Designing an antibody Fv against a bacterial molybdopterin synthase sulfur carrier subunit

The surface that the binder covers on this target, the sulfur carrier subunit of bacterial molybdopterin synthase, is built mostly from beta strands and neighboring loops, along with a small part of a helix and the C-terminal tail. It presents a mixture of aromatic, aliphatic and charged side chains. The binder is an antibody Fv of 225 residues, made of a heavy and a light variable domain.

Target sequence: MWVKVKFFASLRELMNRADARVELPEGGSVEDVWLAASDGREKPANVLAAVNMEYVDFSAPVRDGDEVAFFPPVTGG

Starting Fv: VH: EVKLQESGGGLVQPGGSLKLSCATSGFTFDDYTMYWVRQTPEKRLEWVAYIWNYGLGDYYPDTVKGRFTISRDNAKNTLYLQMSRLKSEDTAMYYCAREEIGRGLDYWGQGTTVTVSS VL: DIVLTQSPSSLSASLGDTITITCHASQNVGSFLSWYQQKPGNIPKLLIYKASNLYTGVPSRFSGSGSGTGFTLTISSLQPEDIATYYCQQLEGRSRTFGGGTKLEIK

The predicted pose of the binder on its target:
Amino acid sequence: MWVKVKFFASLRELMNRADARVELPEGGSVEDVWLAASDGREKPANVLAAVNMEYVDFSAPVRDGDEVAFFPPVTGG
Amino acid sequence: EVKLQESGGGLVQPGGSLKLSCATSGFTFDDYTMYWVRQTPEKRLEWVAYIWNYGLGDYYPDTVKGRFTISRDNAKNTLYLQMSRLKSEDTAMYYCAREEIGRGLDYWGQGTTVTVSS
Amino acid sequence: DIVLTQSPSSLSASLGDTITITCHASQNVGSFLSWYQQKPGNIPKLLIYKASNLYTGVPSRFSGSGSGTGFTLTISSLQPEDIATYYCQQLEGRSRTFGGGTKLEIK
């Protein structure tokens, strides 16, 4: 399956890109998407995810054509 | 200092239109999901629209869907609400608000009043 | 849409009391529930996020609990400045529904 990925705020700098398109086996989770899009980087604490603009945990399933967004922790202000 | 300031409210007749603005400063506007929330004369709070950071998507309850449009201009740090086909039940104080991701609305403006009266 | 039902709709209590306000969701909202305080004549203020976390600067006499469909806001040692209307809000899925409010008066 193909999934669109977007990185926001400081994650863009960490990942050295704002977006990606990743291919995964069917039945993958948001965590699998993170690993594929980050080249296996362990996710930072408190990173939030959304699938098609709904907040989800990292165990949530992902389907072909979904858009997955990752948001870093906000440090106030 | 985080600041949000709404403007554009007023008195309109049913079927009329208004455009609300919310000028923001003191935070990286692009990074936040932004909201319009209204408070009715009966003091109920109702979400009206929200728009994800970077303009990723916008959502509405059925009560206003098709009549209201939220938009944001990230270069000007400004949020907008275009309201059309206004009804008397749209009479309320309209607040602009910022969501800290997944946590709730941590900063609110002072509001702008919209009165729809025949 | 997810409906949030607050109980009671109004409440009168004495200084120093402990009170509880409930919020019931018509569907499971996980922990994505926040509480707001609105003092008379003022704008709403975030008190509690993700069911049980105090927002910055909120006194520790406020606490939240619950998950799924049932949530509680507890205010201990009531103070005069706690006169307000309290609202819950869910952030599950795409809707952002508020509860109907609970008006707290102190006698």

Every structure and binding outcome here comes from computation, and none has been measured. Binder residues carry the prefix H: for the heavy chain or L: for the light chain, and target residues have no prefix. Numbering is sequential along each chain and follows no antibody scheme. Each design is made from the best one so far, called the template, and is compared with it. The first template is the starting Fv, which cannot be placed on the target with confidence.

1. Modeling suggests that, upon H:G102->L in CDR-H3, the binder loses affinity for the target. Neither version has a reliable position on the target, so contacts cannot explain the loss. In general, replacing glycine with leucine adds bulk and narrows the range of shapes that a loop can take. The starting Fv remains the template.

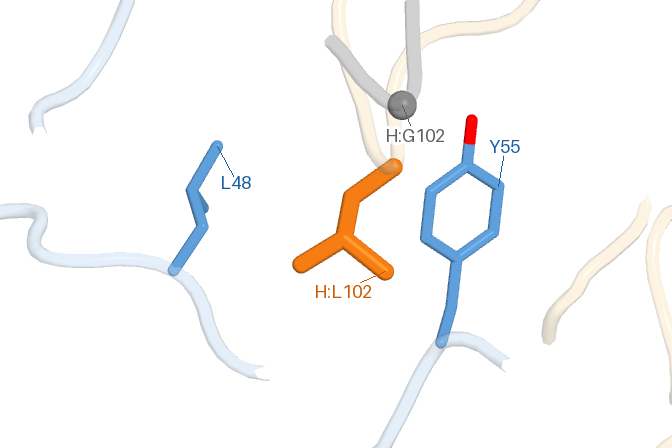
Close-up of H:G102->L, with the old residue in gray, the new side chain in orange and target residues L48 and Y55 in blue. In every panel, a dashed line is a polar contact in that particular model; some don't hold up in repeat predictions, and the text doesn't count them.

2. Once H:G26->W is made in CDR-H1, the binder is predicted to grip the target about as tightly as the template does. The binding mode is uncertain both before and after. When the smallest residue can be swapped for the largest with so little effect, a reasonable inference is that the position lies away from the interface. The change is not kept.

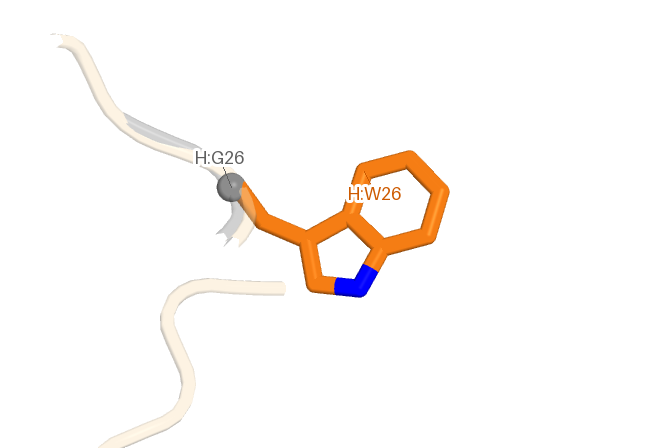
Close-up of H:G26->W, with the old binder laid onto the new pose and no target residue near enough to be drawn.

3. Once H:G102->S is introduced in CDR-H3, the Fv is expected to become a weaker binder. Again there is no dependable pose to inspect. Serine is small and polar whereas leucine is large and hydrophobic, yet both fall behind glycine. This suggests that the loop either needs the backbone freedom of glycine or has no room for a side chain here. H:G102 stays.

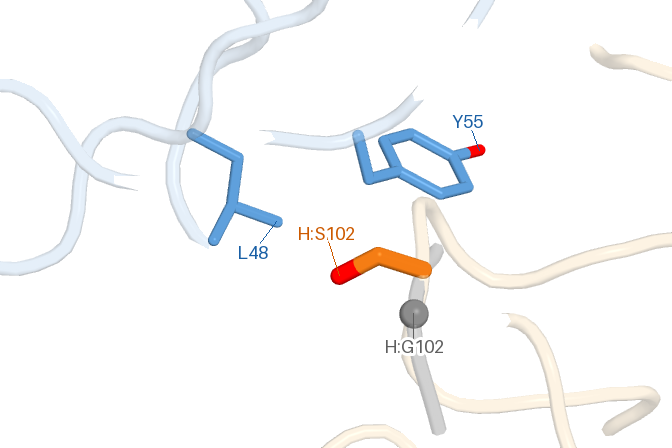
Close-up of H:G102->S with target residues L48 and Y55.

4. The change is L:E92->K in CDR-L3, and the predicted outcome is a gain of affinity. The Fv with glutamate has no settled placement, but with lysine a pose emerges in which L:K92 hydrogen bonds to the backbone of Y55, in a target loop. The adjacent target residue, E54, is acidic, so reversing the charge plausibly turns repulsion into attraction. Lysine can also donate a hydrogen bond to a backbone carbonyl, which a charged glutamate side chain cannot do. This design becomes the template.

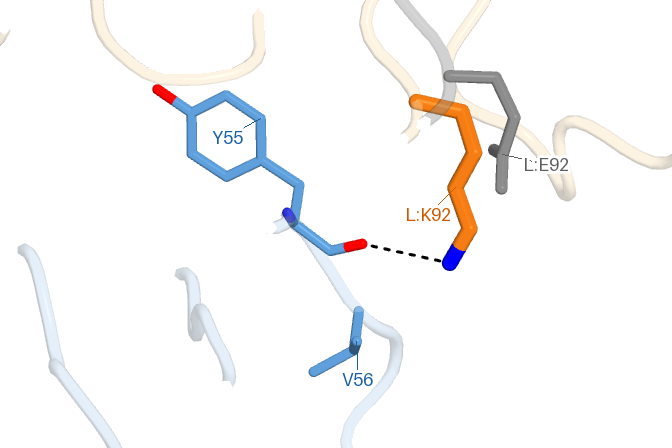
Close-up of L:E92->K with target residues Y55 and V56.

5. Modeling suggests that, upon H:I101->G in CDR-H3, the binder gains affinity. The isoleucine rests against L48, Y55 and F71, while the glycine only grazes them. Giving up hydrophobic contact looks costly, but new contacts form elsewhere: H:D31 meets A9, H:N53 lies against F8, and H:R103 hydrogen bonds to the backbone of N46. Removing the branched side chain may let the heavy chain loops settle more closely onto the target. H:G101 joins L:K92 in the template.

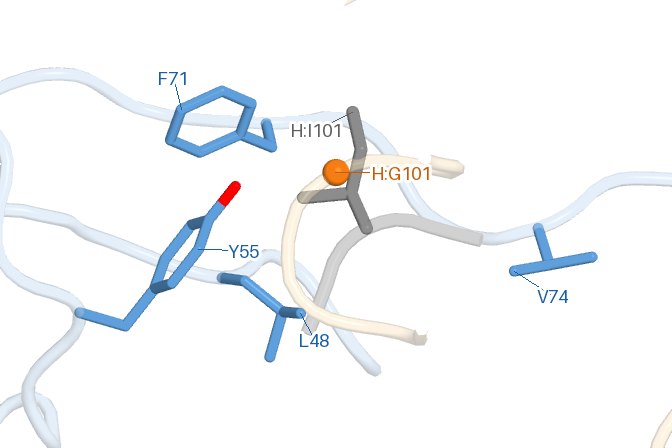
Close-up of H:I101->G with target residues L48, Y55, F71 and V74.

6. Once L:K92->F is made in CDR-L3, the binder is predicted to hold the target more loosely than the template does. The hydrogen bond to the Y55 backbone disappears, and the phenylalanine finds no lasting contact of its own. In the heavy chain, H:Y54 loses its hydrogen bond to the A9 backbone and H:L56 leaves F8, although H:D31 gains a salt bridge with R12. The site appears to suit a flexible, positively charged donor better than either an acid or a nonpolar ring. The lysine is retained.

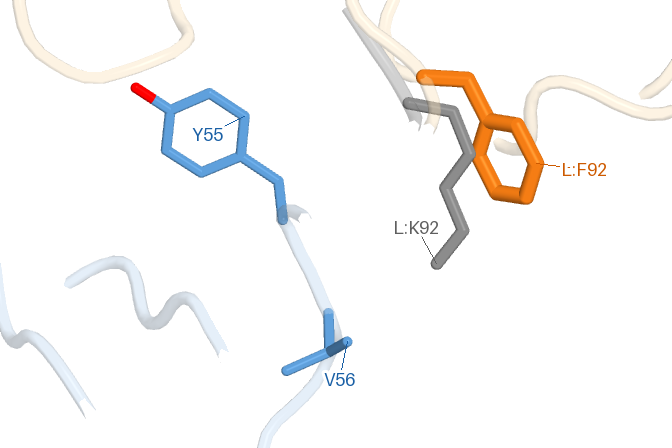
Close-up of L:K92->F with target residues Y55 and V56.

7. Once L:F32->W is introduced in CDR-L1, the Fv is computed to be neither a tighter nor a weaker binder. Phenylalanine lies against Y55 and V56, and the larger tryptophan keeps those contacts while also reaching L48. At the same time, L:K92 loses its hydrogen bond to the Y55 backbone, so the gain and the loss may cancel. Either aromatic ring seems acceptable on this patch, and the template keeps L:F32.

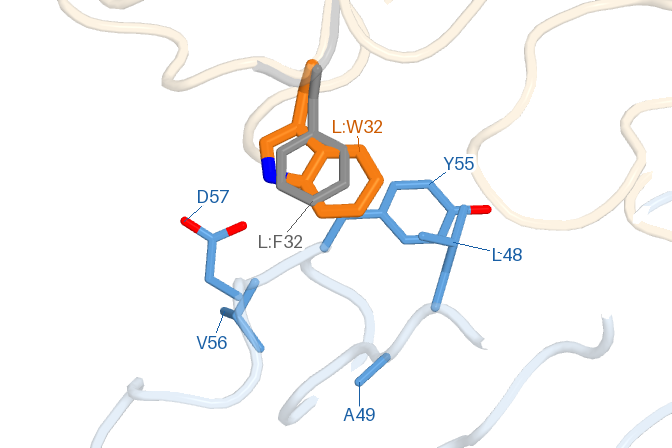
Close-up of L:F32->W with target residues L48, A49, Y55, V56 and D57.

8. For H:D31->I in CDR-H1, the predicted outcome is a large loss of affinity. The aspartate sits against A9, whereas with isoleucine the Fv no longer has a trustworthy pose. That modest contact hardly explains so large an effect. One possibility is that the position needs to be polar or acidic, since the basic R12 is within its reach, and another is that a beta-branched side chain disturbs the loop. The change is discarded.

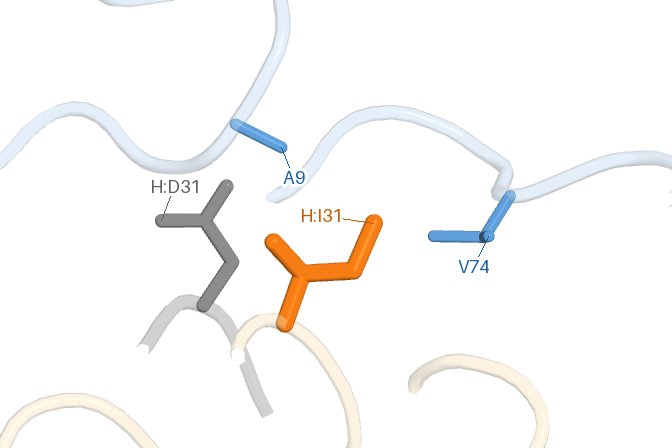
Close-up of H:D31->I with target residues A9 and V74.

9. Modeling suggests that, upon H:R103->Q in CDR-H3, the binder loses affinity. Arginine hydrogen bonds to the backbones of N46 and P72 and lies along L48, P73 and V74. The shorter, neutral glutamine keeps only the packing with L48 and V74. Elsewhere, H:N53 leaves F8 and H:Y54 loses its bond to the A9 backbone, while the salt bridge from H:D31 to R12 appears. The reach of arginine and its guanidinium donors probably suit the backbone carbonyls here. H:R103 stays.

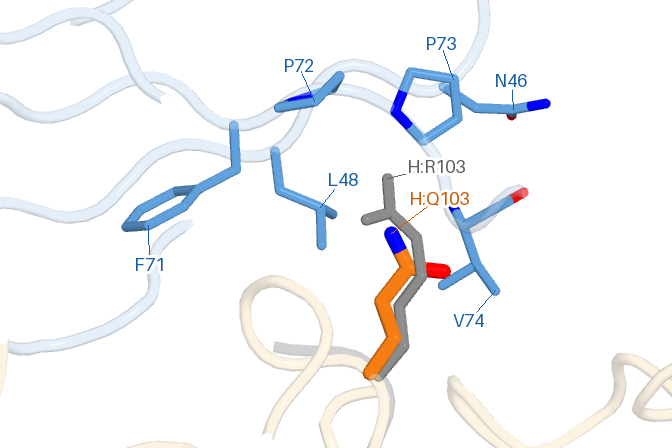
Close-up of H:R103->Q with target residues N46, L48, F71, P72, P73 and V74.

10. Once L:F32->R is made in CDR-L1, the binder is expected to grip the target far more loosely than the template does. The ring that covers Y55 and V56 is gone, and the complex can no longer be modeled with confidence. Since tryptophan is tolerated here, size alone is an unlikely cause. More probably, a flexible, charged side chain is a poor substitute for an aromatic face on this largely nonpolar patch. The template is unchanged.

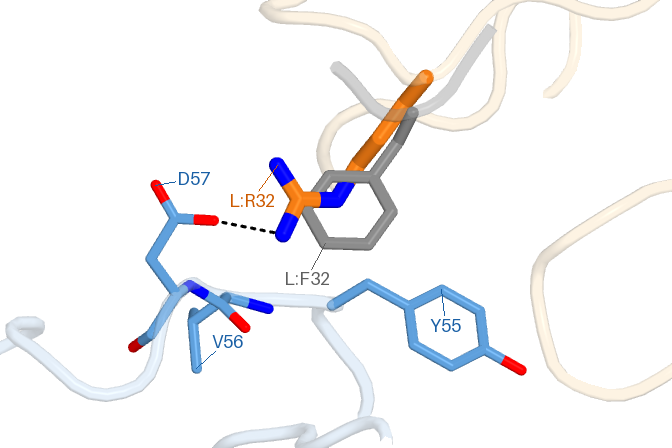
Close-up of L:F32->R with target residues Y55, V56 and D57.

11. Once L:K50->D is introduced in CDR-L2, the Fv is predicted to become a much weaker binder. Lysine leans on L48, presumably through the hydrocarbon part of its side chain, and with aspartate no reliable pose remains. Aspartate has little hydrocarbon to offer a leucine, and it would put a negative charge near D57 of the target. Either effect could contribute, and this design cannot separate them. L:K50 is retained.

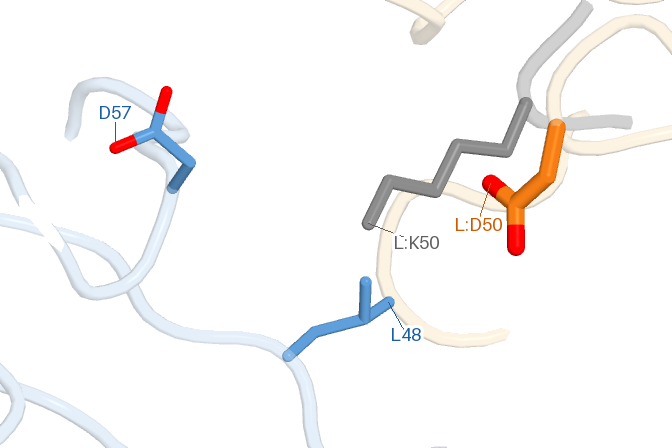
Close-up of L:K50->D with target residues L48 and D57.

12. The change is H:L56->A in CDR-H2, and the predicted outcome is a gain of affinity. Leucine contacts K6, F8 and M53, while alanine just brushes M53. The surrounding contacts rearrange: H:Y54 trades its A9 backbone bond and its R12 contact for packing with M53, H:D31 forms the salt bridge with R12, and V74 gains H:Y32 as a partner while losing H:R103. No single contact clearly accounts for the result, but a smaller side chain may give its neighbors room to fit better. H:A56 is carried into the template.

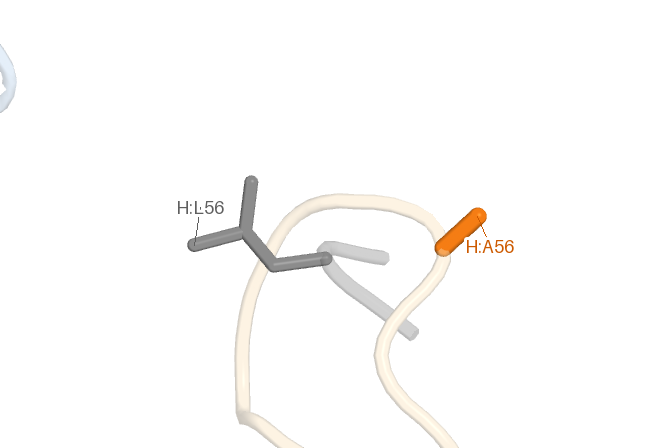
Close-up of H:L56->A, with the old binder superimposed on the new pose and no target residue close enough to be shown.

13. Modeling suggests that, upon L:R96->K in CDR-L3, the binder loses affinity. The charge is conserved and direct contact stays marginal, with arginine skimming Y55 and lysine skimming M53 and Y55. The larger differences are in the heavy chain. H:W52 moves from Y55 to F8, H:Y54 loses M53 and E67, and H:Y59 picks up M53. The effect therefore seems indirect, passed on through the way CDR-H2 sits on the target. The template remains design 12.

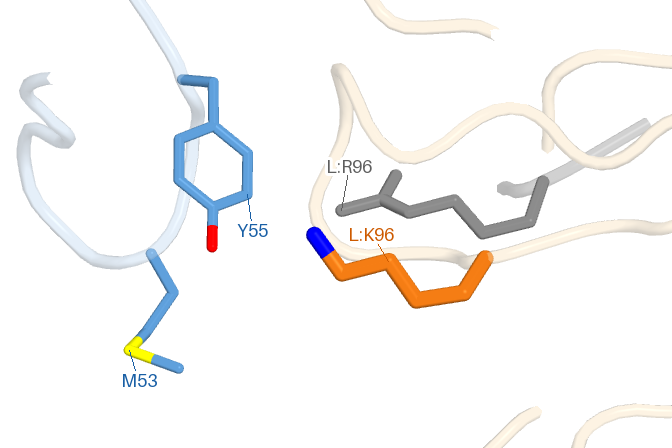
Close-up of L:R96->K with target residues M53 and Y55.

14. Once H:N53->P/H:G101->I is made, in CDR-H2 and CDR-H3 respectively, the binder is predicted to grip the target more loosely than the template does. Proline keeps the contact that asparagine makes with F8. The restored isoleucine presses on F71 and V74, where glycine only grazes L48, Y55 and F71. The pose shifts, bringing H:Y50 onto M53 and H:W52 onto F8 and A69, while H:W52 leaves Y55, H:Y54 leaves M53 and the salt bridge from H:D31 to R12 breaks. Design 5 casts suspicion on the isoleucine, but this pairing does not isolate either change. The pair is not adopted.

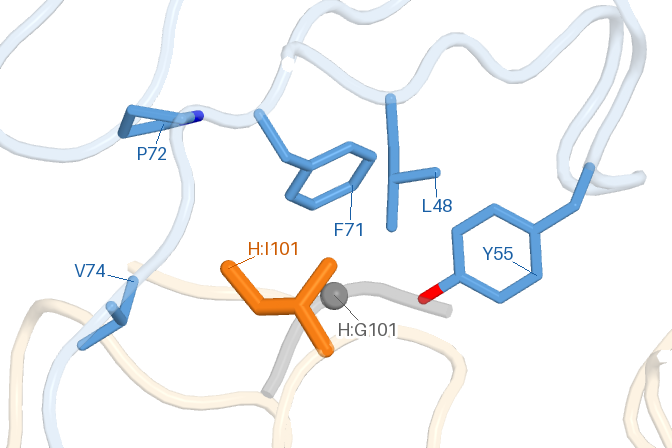
Close-up of H:G101->I with target residues L48, Y55, F71, P72 and V74.

15. Once H:N53->P/L:R96->K is introduced, in CDR-H2 and CDR-L3 respectively, the Fv is expected to become a tighter binder. Asparagine contacts only F8, whereas the nonpolar proline ring lies against both F8 and F71. Like the arginine it replaces, L:K96 makes only glancing contact, here with M53 and Y55. The pose shifts much as in design 14: H:Y50 gains M53, H:W52 exchanges Y55 for F8 and A69, H:Y54 leaves M53, and the R12 salt bridge is lost. Because L:R96->K alone is unfavorable, proline evidently helps when the lysine is present, perhaps by stiffening CDR-H2 against the two phenylalanines. Proline is never tried alone, so whether it needs the lysine is unknown. Both changes enter the template.

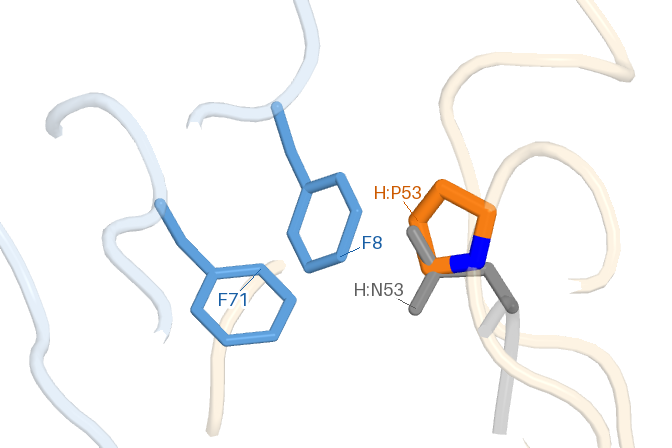
Close-up of H:N53->P with target residues F8 and F71.

16. For L:G93->S in CDR-L3, the predicted outcome is essentially no change in affinity. Glycine and serine both sit at the fringe of M53 and E54, and the added hydroxyl finds no hydrogen bond to the target. Unlike H:G102, this glycine appears to tolerate a small side chain, though nothing is gained from it. The template keeps L:G93.

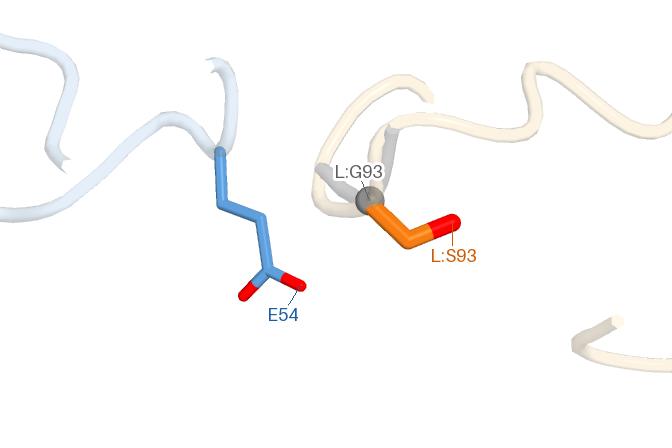
Close-up of L:G93->S with target residue E54.

The best design overall is design 15, which differs from the start by H:N53->P/H:L56->A/H:I101->G/L:E92->K/L:R96->K. It is predicted to bind far better than the starting Fv, and its interface is modeled with moderate confidence.

Final Fv: VH: EVKLQESGGGLVQPGGSLKLSCATSGFTFDDYTMYWVRQTPEKRLEWVAYIWPYGAGDYYPDTVKGRFTISRDNAKNTLYLQMSRLKSEDTAMYYCAREEGGRGLDYWGQGTTVTVSS VL: DIVLTQSPSSLSASLGDTITITCHASQNVGSFLSWYQQKPGNIPKLLIYKASNLYTGVPSRFSGSGSGTGFTLTISSLQPEDIATYYCQQLKGRSKTFGGGTKLEIK

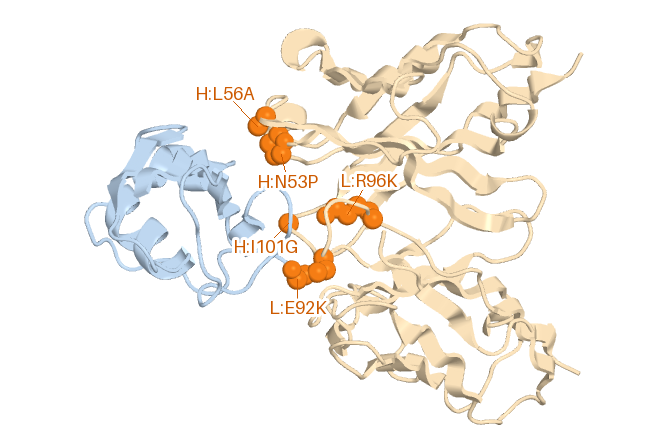
The whole final complex, with the target in pale blue, the binder in pale orange and the side chains that differ from the start as orange spheres.

Taken together, the predictions favor a binder that engages both the target loop around Y55 and the hydrophobic strand surface beside it. At the loop, they favor lysine at L:92, which in the final model forms a salt bridge with E54 and hydrogen bonds to the Y55 backbone through both its side chain and its main chain. They also favor an aromatic ring at L:32, lying against L48 and Y55. H:E99 hydrogen bonds to Y55 and L:L91 rests against it, while H:Y50 and L:R94 contact M53, although none of these four positions is varied.

On the strands, the favored arrangement spreads H:W52, also unvaried, across F8, A50, M53, A69 and F71, with proline at H:53 against F8 and F71, accompanied by lysine at L:96. Around this center, the predictions favor keeping aspartate at H:31 beside A9, lysine at L:50, and a long arginine at H:103, which joins H:E100 on V74. Small residues are preferred at three positions: alanine at H:56 and glycine at H:101 and H:102.

The substitutions that the predictions disfavor most are arginine at L:32, aspartate at L:50 and isoleucine at H:31, each of which leaves the Fv without a reliable pose. They also argue against an acid or a nonpolar ring at L:92 and against added bulk at the three small positions, even where it would make more direct contact. A salt bridge to R12 is a poor guide by itself, because it comes and goes with both predicted gains and predicted losses of affinity.